A helical surface of methionines, leucines and isoleucines, interrupted by glycine and alanine and mixed with polar groups, poses a problem of fit: a binder has to cover the nonpolar parts without burying a charge or hydrogen-bonding group unpartnered. Here the surface belongs to a YmgB/AriR family biofilm development regulator from Pantoea, and the binder is a nanobody. Nothing has been assayed; all structures and effects on binding are computed.

The target: MPNIANSHEPFADRVTQVRQLDANAMTLLGHIIAEILHNNLPVTNKGIISALIARLDQHSDPIQRDTYRYLLEMVVNKTPDDFSL

The starting nanobody: QVQLQESGGGLVQAGGSLRLSCAASERASSLFPTGWFRQAPGREREFLAQILWSNGATYYAESVKDRTTISRDNAKNTVYLEMNNLNADDTGIYFCAAIKMSRRGGISLDLYWGQGTQVTVSS

Predicted complex (target, then binder):
Amino acid sequence: MPNIANSHEPFADRVTQVRQLDANAMTLLGHIIAEILHNNLPVTNKGIISALIARLDQHSDPIQRDTYRYLLEMVVNKTPDDFSL
Amino acid sequence: QVQLQESGGGLVQAGGSLRLSCAASERASSLFPTGWFRQAPGREREFLAQILWSNGATYYAESVKDRTTISRDNAKNTVYLEMNNLNADDTGIYFCAAIKMSRRGGISLDLYWGQGTQVTVSS
């Protein structure tokens, strides 16, 4: 008996999508940091936030915009962590 | 705490080459970009090259890009700088730098420097 026509999407598809978004965001973060360091500027959260906002202002590709927003949320929500020192 | 150890400096003849190493106390995969800077006496520290951990992309200062190569060896947690056709203006202290990313409650980025290695180019 077929019960296939309207199957729910598997949970694995959503996990894969989140992992890809995170990987894209980490690659984007690396490019932003490289740009800051190449220009002999300090790497600060404000500098990263400014770079992300500028990219959002210039781009309308939905996948790229999702990546920018994902990374921006992570950077904005962080608190300085003394344990990293 | 990340510790970076530069090696490979010393006296080099003009027209020669250098190969510097930067060994990290933590796995290279946790050090987001790793790069090289230098400082001549009385001058500000100047960017030379960096390598992006996630995909191996490289970036170079325009003034040295035609004679400089940055590379990595993940098994040794080491980043290398090769520079050819050296001249007296290349004399200075060469520093390795790395960024450690932490994801506790967000992203925290901390910049670490090595102690530096002296390179002296003789005529």

Numbering runs sequentially along each chain and follows no antibody scheme. Every mutation is in the nanobody, and each mutant is made from and compared with the current lead, initially the starting design.

Per the model, p.Leu52Gly moves binding downward. Leu52, in CDR2, rests on the target's Gly30, and the mutant has no convincing docked position. A glycine leaves a hollow on a helix face, and I infer that the leucine fills it, as another glycine cannot.

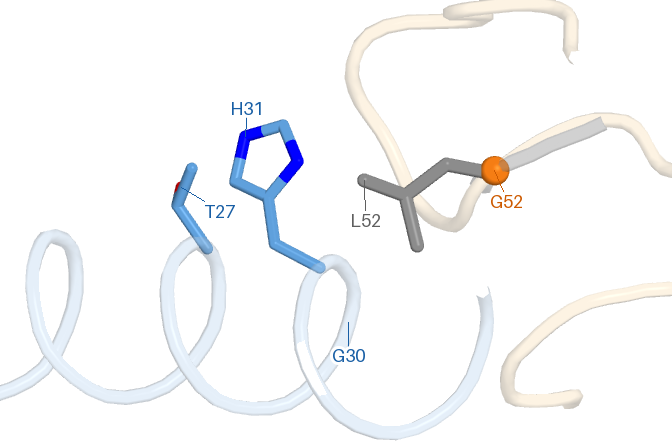
p.Leu52Gly laid onto the earlier pose near target Thr27, Gly30 and His31, with the old side chain gray, the new one orange and target residues blue. Each close-up shows one of several predicted models, with close polar atoms joined by dashes; the text goes by what most predictions agree on, which may be fewer bonds.

As long as p.Gln50Tyr is included, the nanobody is predicted to track the current lead closely. Gln50, also in CDR2, lies against the target's Ala34, and tyrosine does the same. The ring seems to fit without adding anything, and glutamine stays.

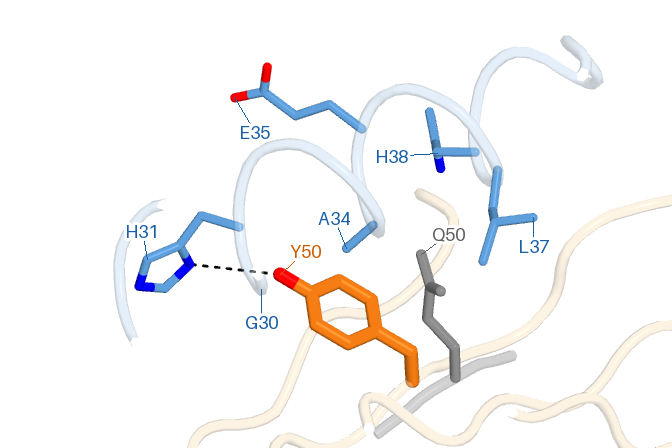
p.Gln50Tyr beside target Ala34, Leu37 and His38.

In the p.Arg103His mutant, predicted binding is weaker. Arg103 in CDR3 forms a salt bridge with the target's Asp22; with histidine, the complex cannot be placed reliably. Shorter and mostly uncharged, histidine is probably a poor partner for that carboxylate.

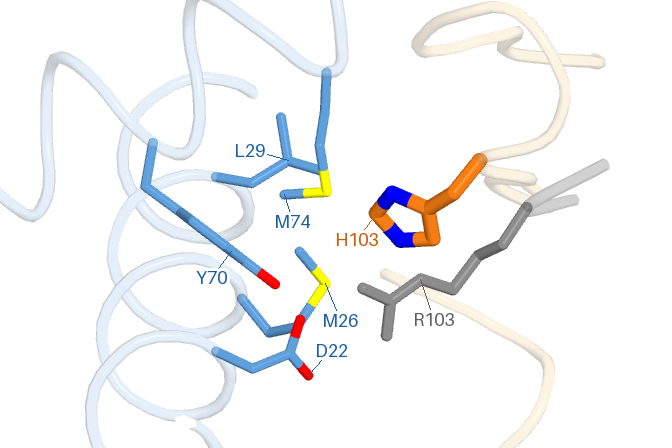
p.Arg103His laid onto the earlier pose near target Asp22 and Met26.

Were the nanobody to take on p.Leu52Phe, the expected result would be a loss of binding. No dependable pose replaces the leucine's packing on target Gly30. With both glycine and phenylalanine faring worse, this spot appears to select for size and shape as well as hydrophobicity.

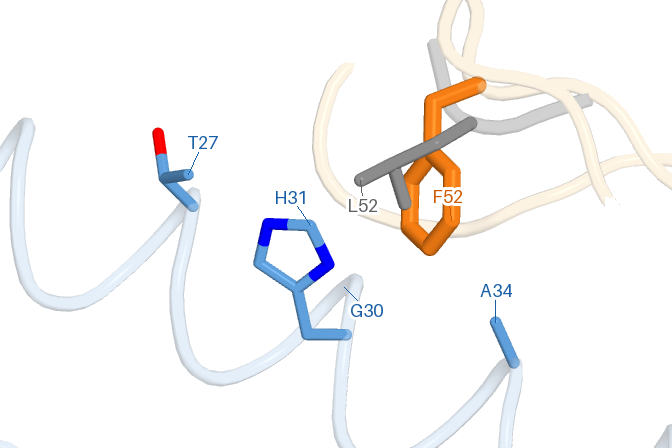
p.Leu52Phe laid onto the earlier pose near target Gly30 and His31.

Now, with p.Met101Phe, p.Arg103Thr and p.Leu109Arg together in CDR3, modelled binding gets worse. In the current lead, Met101 meets target Met26, Arg103 pairs with Asp22, and Leu109 grazes Leu29, Ile33, Val43 and Ile48. The mutant's placement is uncertain. A stiffer side chain, a missing salt bridge and a charge among nonpolar residues are all plausible causes.

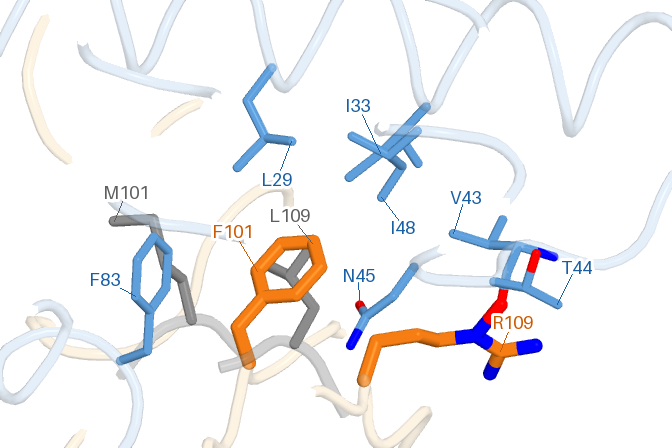
p.Leu109Arg and p.Met101Phe with target Leu29, Ile33, Val43 and Ile48.

The combination of p.Tyr59Thr, p.Gly106Met and p.Ser108Asp sends predicted binding down. Tyr59 in CDR2 hydrogen-bonds to target His31 and packs against it and Ala34. In CDR3, Gly106 brushes target Met74 and Lys78, while Ser108 has no lasting contact. The mutant does not dock convincingly. Threonine probably lacks tyrosine's reach, but its effect cannot be separated from the others.

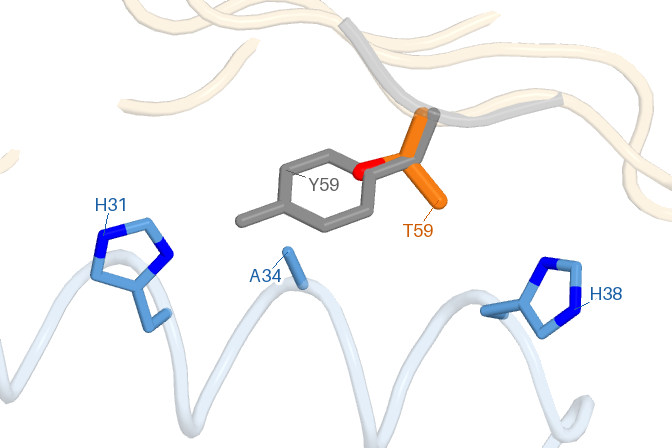
p.Tyr59Thr laid onto the earlier pose near target His31, Ala34 and His38.

With p.Gln50Arg included, the nanobody is expected to underperform the current lead. Glutamine sits on target Ala34, whereas arginine yields no trustworthy arrangement. Since tyrosine is tolerated, bulk alone is an unlikely explanation; I suspect the cost of burying a charge.

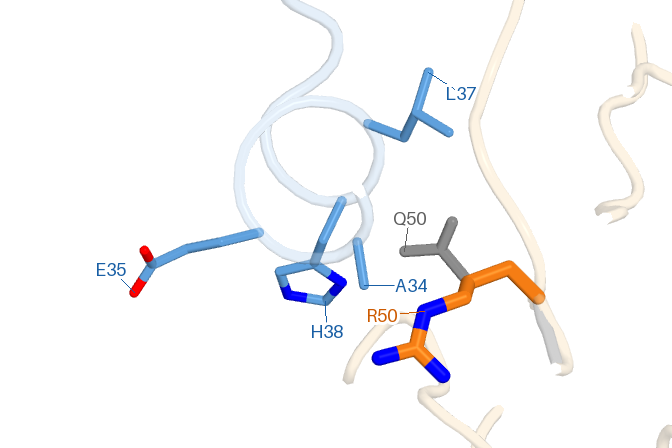
p.Gln50Arg laid onto the earlier pose near target Ala34, Glu35 and Leu37.

In the p.Ser54Arg mutant, computed binding is about as strong as in the current lead. Ser54 in CDR2 only skims target Thr27, and the longer arginine reaches Met26. That new packing brings no clear benefit, so serine stays.

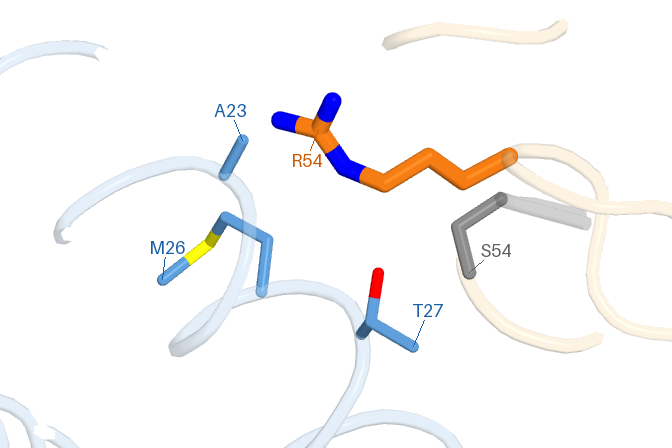
p.Ser54Arg near target Ala23, Met26 and Thr27.

Introducing p.Leu111Met gives a predicted improvement, and this mutant becomes the current lead. Leu111 in CDR3 has no persistent contact, but methionine settles against target Leu37, and the nanobody's Ile107 picks up target Val75. An unbranched, flexible side chain plausibly reaches nonpolar surface that leucine misses.

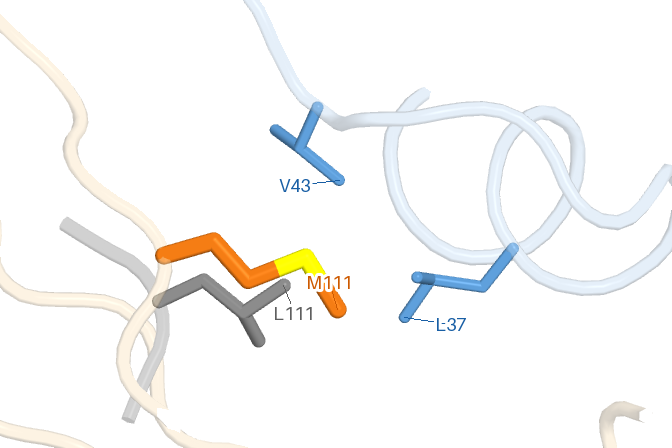
p.Leu111Met beside target Leu37 and Val43.

When it comes to p.Gln50Phe, predicted binding gets worse. In the current lead, Gln50 both packs on target Ala34 and hydrogen-bonds to its backbone; with phenylalanine, the docking is unresolved. Glutamine and tyrosine share a neutral polar tip, which may be what this position needs, although tyrosine shows no such bond and was tried before Met111 arrived.

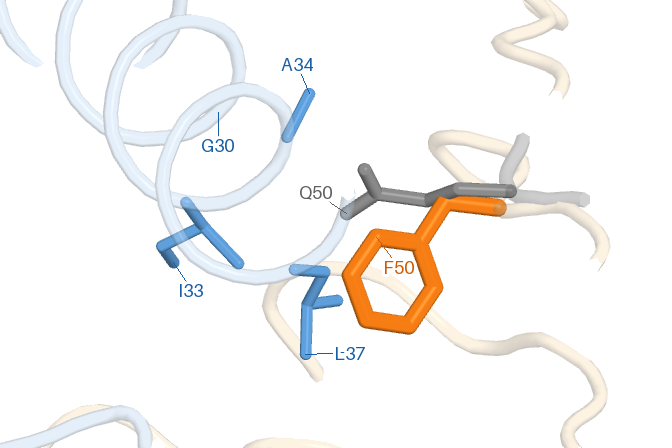
p.Gln50Phe laid onto the earlier pose near target Gly30, Ile33 and Ala34.

Per the model, p.Ser30Asn, p.Leu52Asp and p.Ser108Thr together lower binding. Ser30 in CDR1 makes no regular contact, Leu52 covers target Gly30, and Ser108 now leans on target Lys78. The mutant has no secure pose. A carboxylate in place of leucine is my suspect, given the earlier results at 52, but it is not tested alone.

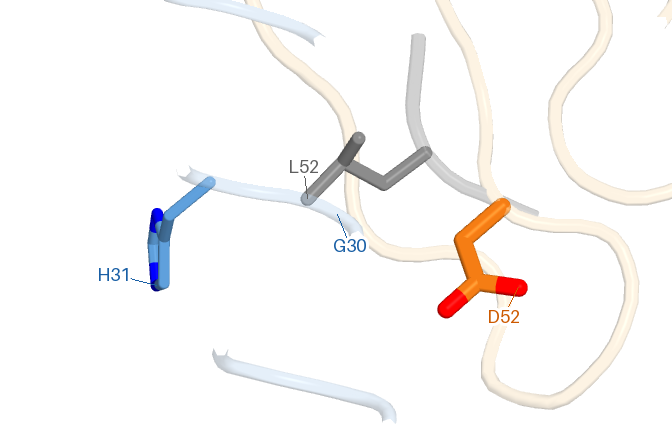
p.Leu52Asp beside target Gly30 and His31.

Carrying p.Leu109Asn, the nanobody is predicted to fall behind the current lead. Leu109 packs against target Ile48, and the asparagine mutant cannot be positioned with confidence. The two side chains are similar in size, which suggests that the trouble is a polar amide in nonpolar surroundings.

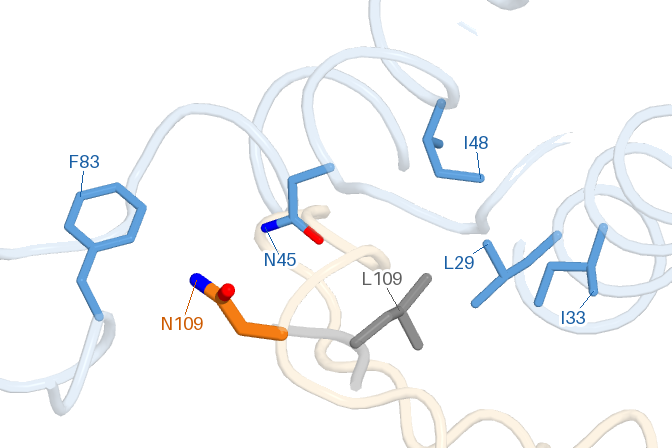
p.Leu109Asn laid onto the earlier pose near target Leu29, Ile33 and Ile48.

In the p.Ser102Arg mutant, modelled binding is stronger, and the mutation is carried forward. Neither serine nor arginine at this CDR3 position holds a steady contact, and the nanobody's Ile107 actually loses its packing on target Val75. The contacts do not explain the gain.

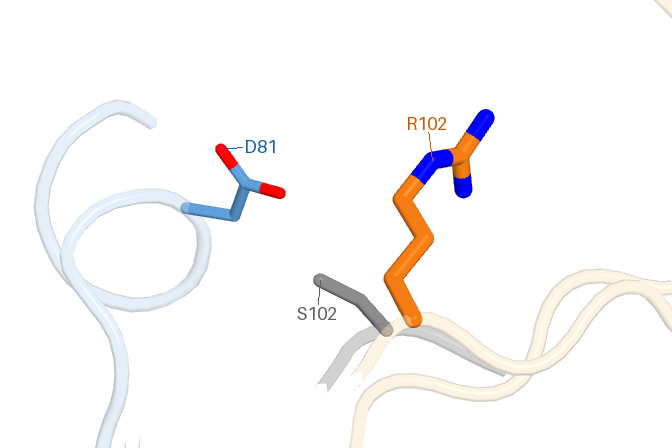
p.Ser102Arg with target Asp81.

Adding p.Pro33Ala, p.Ala57Ser and p.Asp110Ser produces a large predicted improvement, and all three enter the current lead. In CDR1, alanine gives up Pro33's packing on target Ile33. In CDR2, Ser57 just reaches target Thr27, where alanine had no stable contact, and position 110 in CDR3 has none before or after. The new interactions come from the framework: Glu44 hydrogen-bonds to target Asn40, and Phe47 packs on Ala34. The nanobody may be seating itself differently, but no single mutation can be credited.

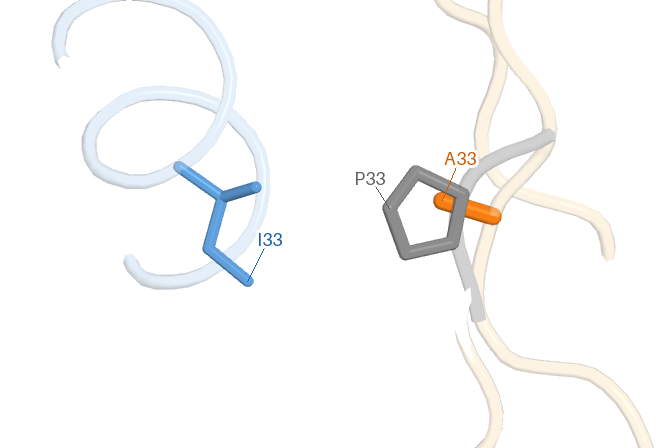
p.Pro33Ala beside target Ile33.

Now, with p.Arg103Ile, computed binding gets worse. Isoleucine does find partners, packing on target Val18, Arg19, Leu21 and Met74, but the salt bridge to Asp22 is gone. As with histidine, the simplest reading is that the charge pair matters, and nonpolar packing does not make up for it.

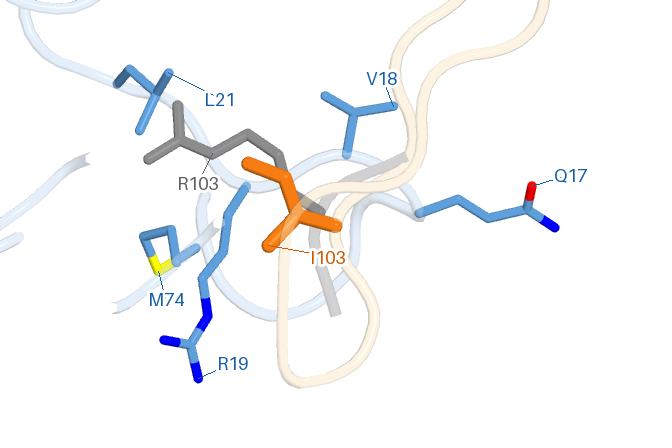
p.Arg103Ile near target Val18, Arg19, Leu21 and Met74, with the old binder laid onto the new pose.

Per the model, p.Ser54Gly moves binding neither clearly up nor down, and serine is retained. Neither residue keeps hold of the target. Elsewhere, the nanobody's Phe47 loses target Ala34 and Ile107 loses a backbone hydrogen bond to target Asn45, without evident cost. With arginine also tolerated, position 54 looks permissive.

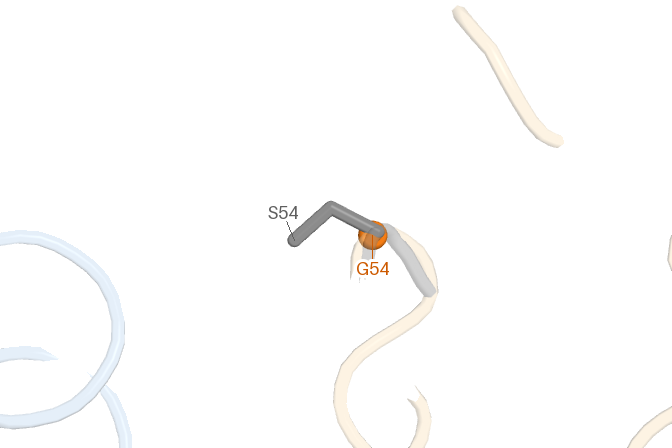
p.Ser54Gly, with no target residue close enough to be drawn.

The best design therefore carries p.Pro33Ala, p.Ala57Ser, p.Ser102Arg, p.Asp110Ser and p.Leu111Met. It is predicted to bind far better than the starting nanobody, with a confidently modelled interface.

Its sequence: QVQLQESGGGLVQAGGSLRLSCAASERASSLFATGWFRQAPGREREFLAQILWSNGSTYYAESVKDRTTISRDNAKNTVYLEMNNLNADDTGIYFCAAIKMRRRGGISLSMYWGQGTQVTVSS

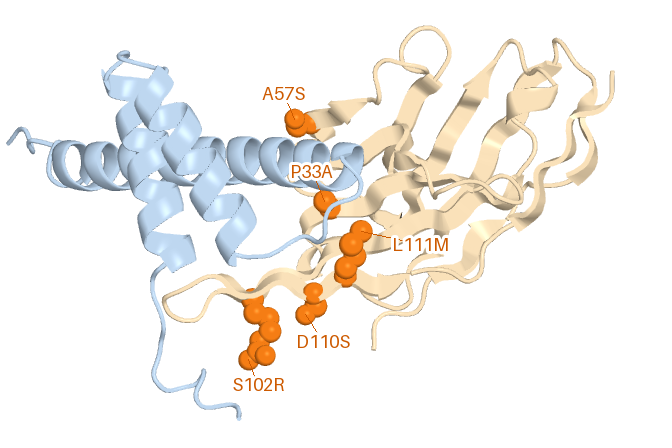
The whole final complex, with the target pale blue, the nanobody pale orange and side chains that differ from the start as orange spheres.

What the predictions favor against this target is well-fitted nonpolar cover along the helix from Met26 to His38. The nanobody's Phe32 spreads over target Met26, Leu29, Gly30 and Ile33, while Met101 meets Met26, Leu109 meets Ile33, and Phe37, Phe47 and Met111 gather on Leu37. Tyr59 and Gln50 cover target Ala34, and Ile107 lies on Met74. Polar links complete the interface: Arg103 to target Asp22, Glu44 and the Arg45 backbone to Asn40, Asn55 to Thr27, Gln50 now to the Gly30 backbone, and the backbone of Gly105 and Ile107 to Asn77, Asn45 and Met74.

Among the positions probed, the models prefer a mid-sized aliphatic side chain at 52, a neutral polar-tipped one at 50, a long cation at 103, a hydrophobe at 109 and flexible methionine at 111. They also favor Arg102 and, as a set, Ala33, Ser57 and Ser110, for reasons that remain unclear. They argue against glycine or phenylalanine at 52, arginine or phenylalanine at 50, a polar side chain at 109, and trading the Asp22 salt bridge for more packing.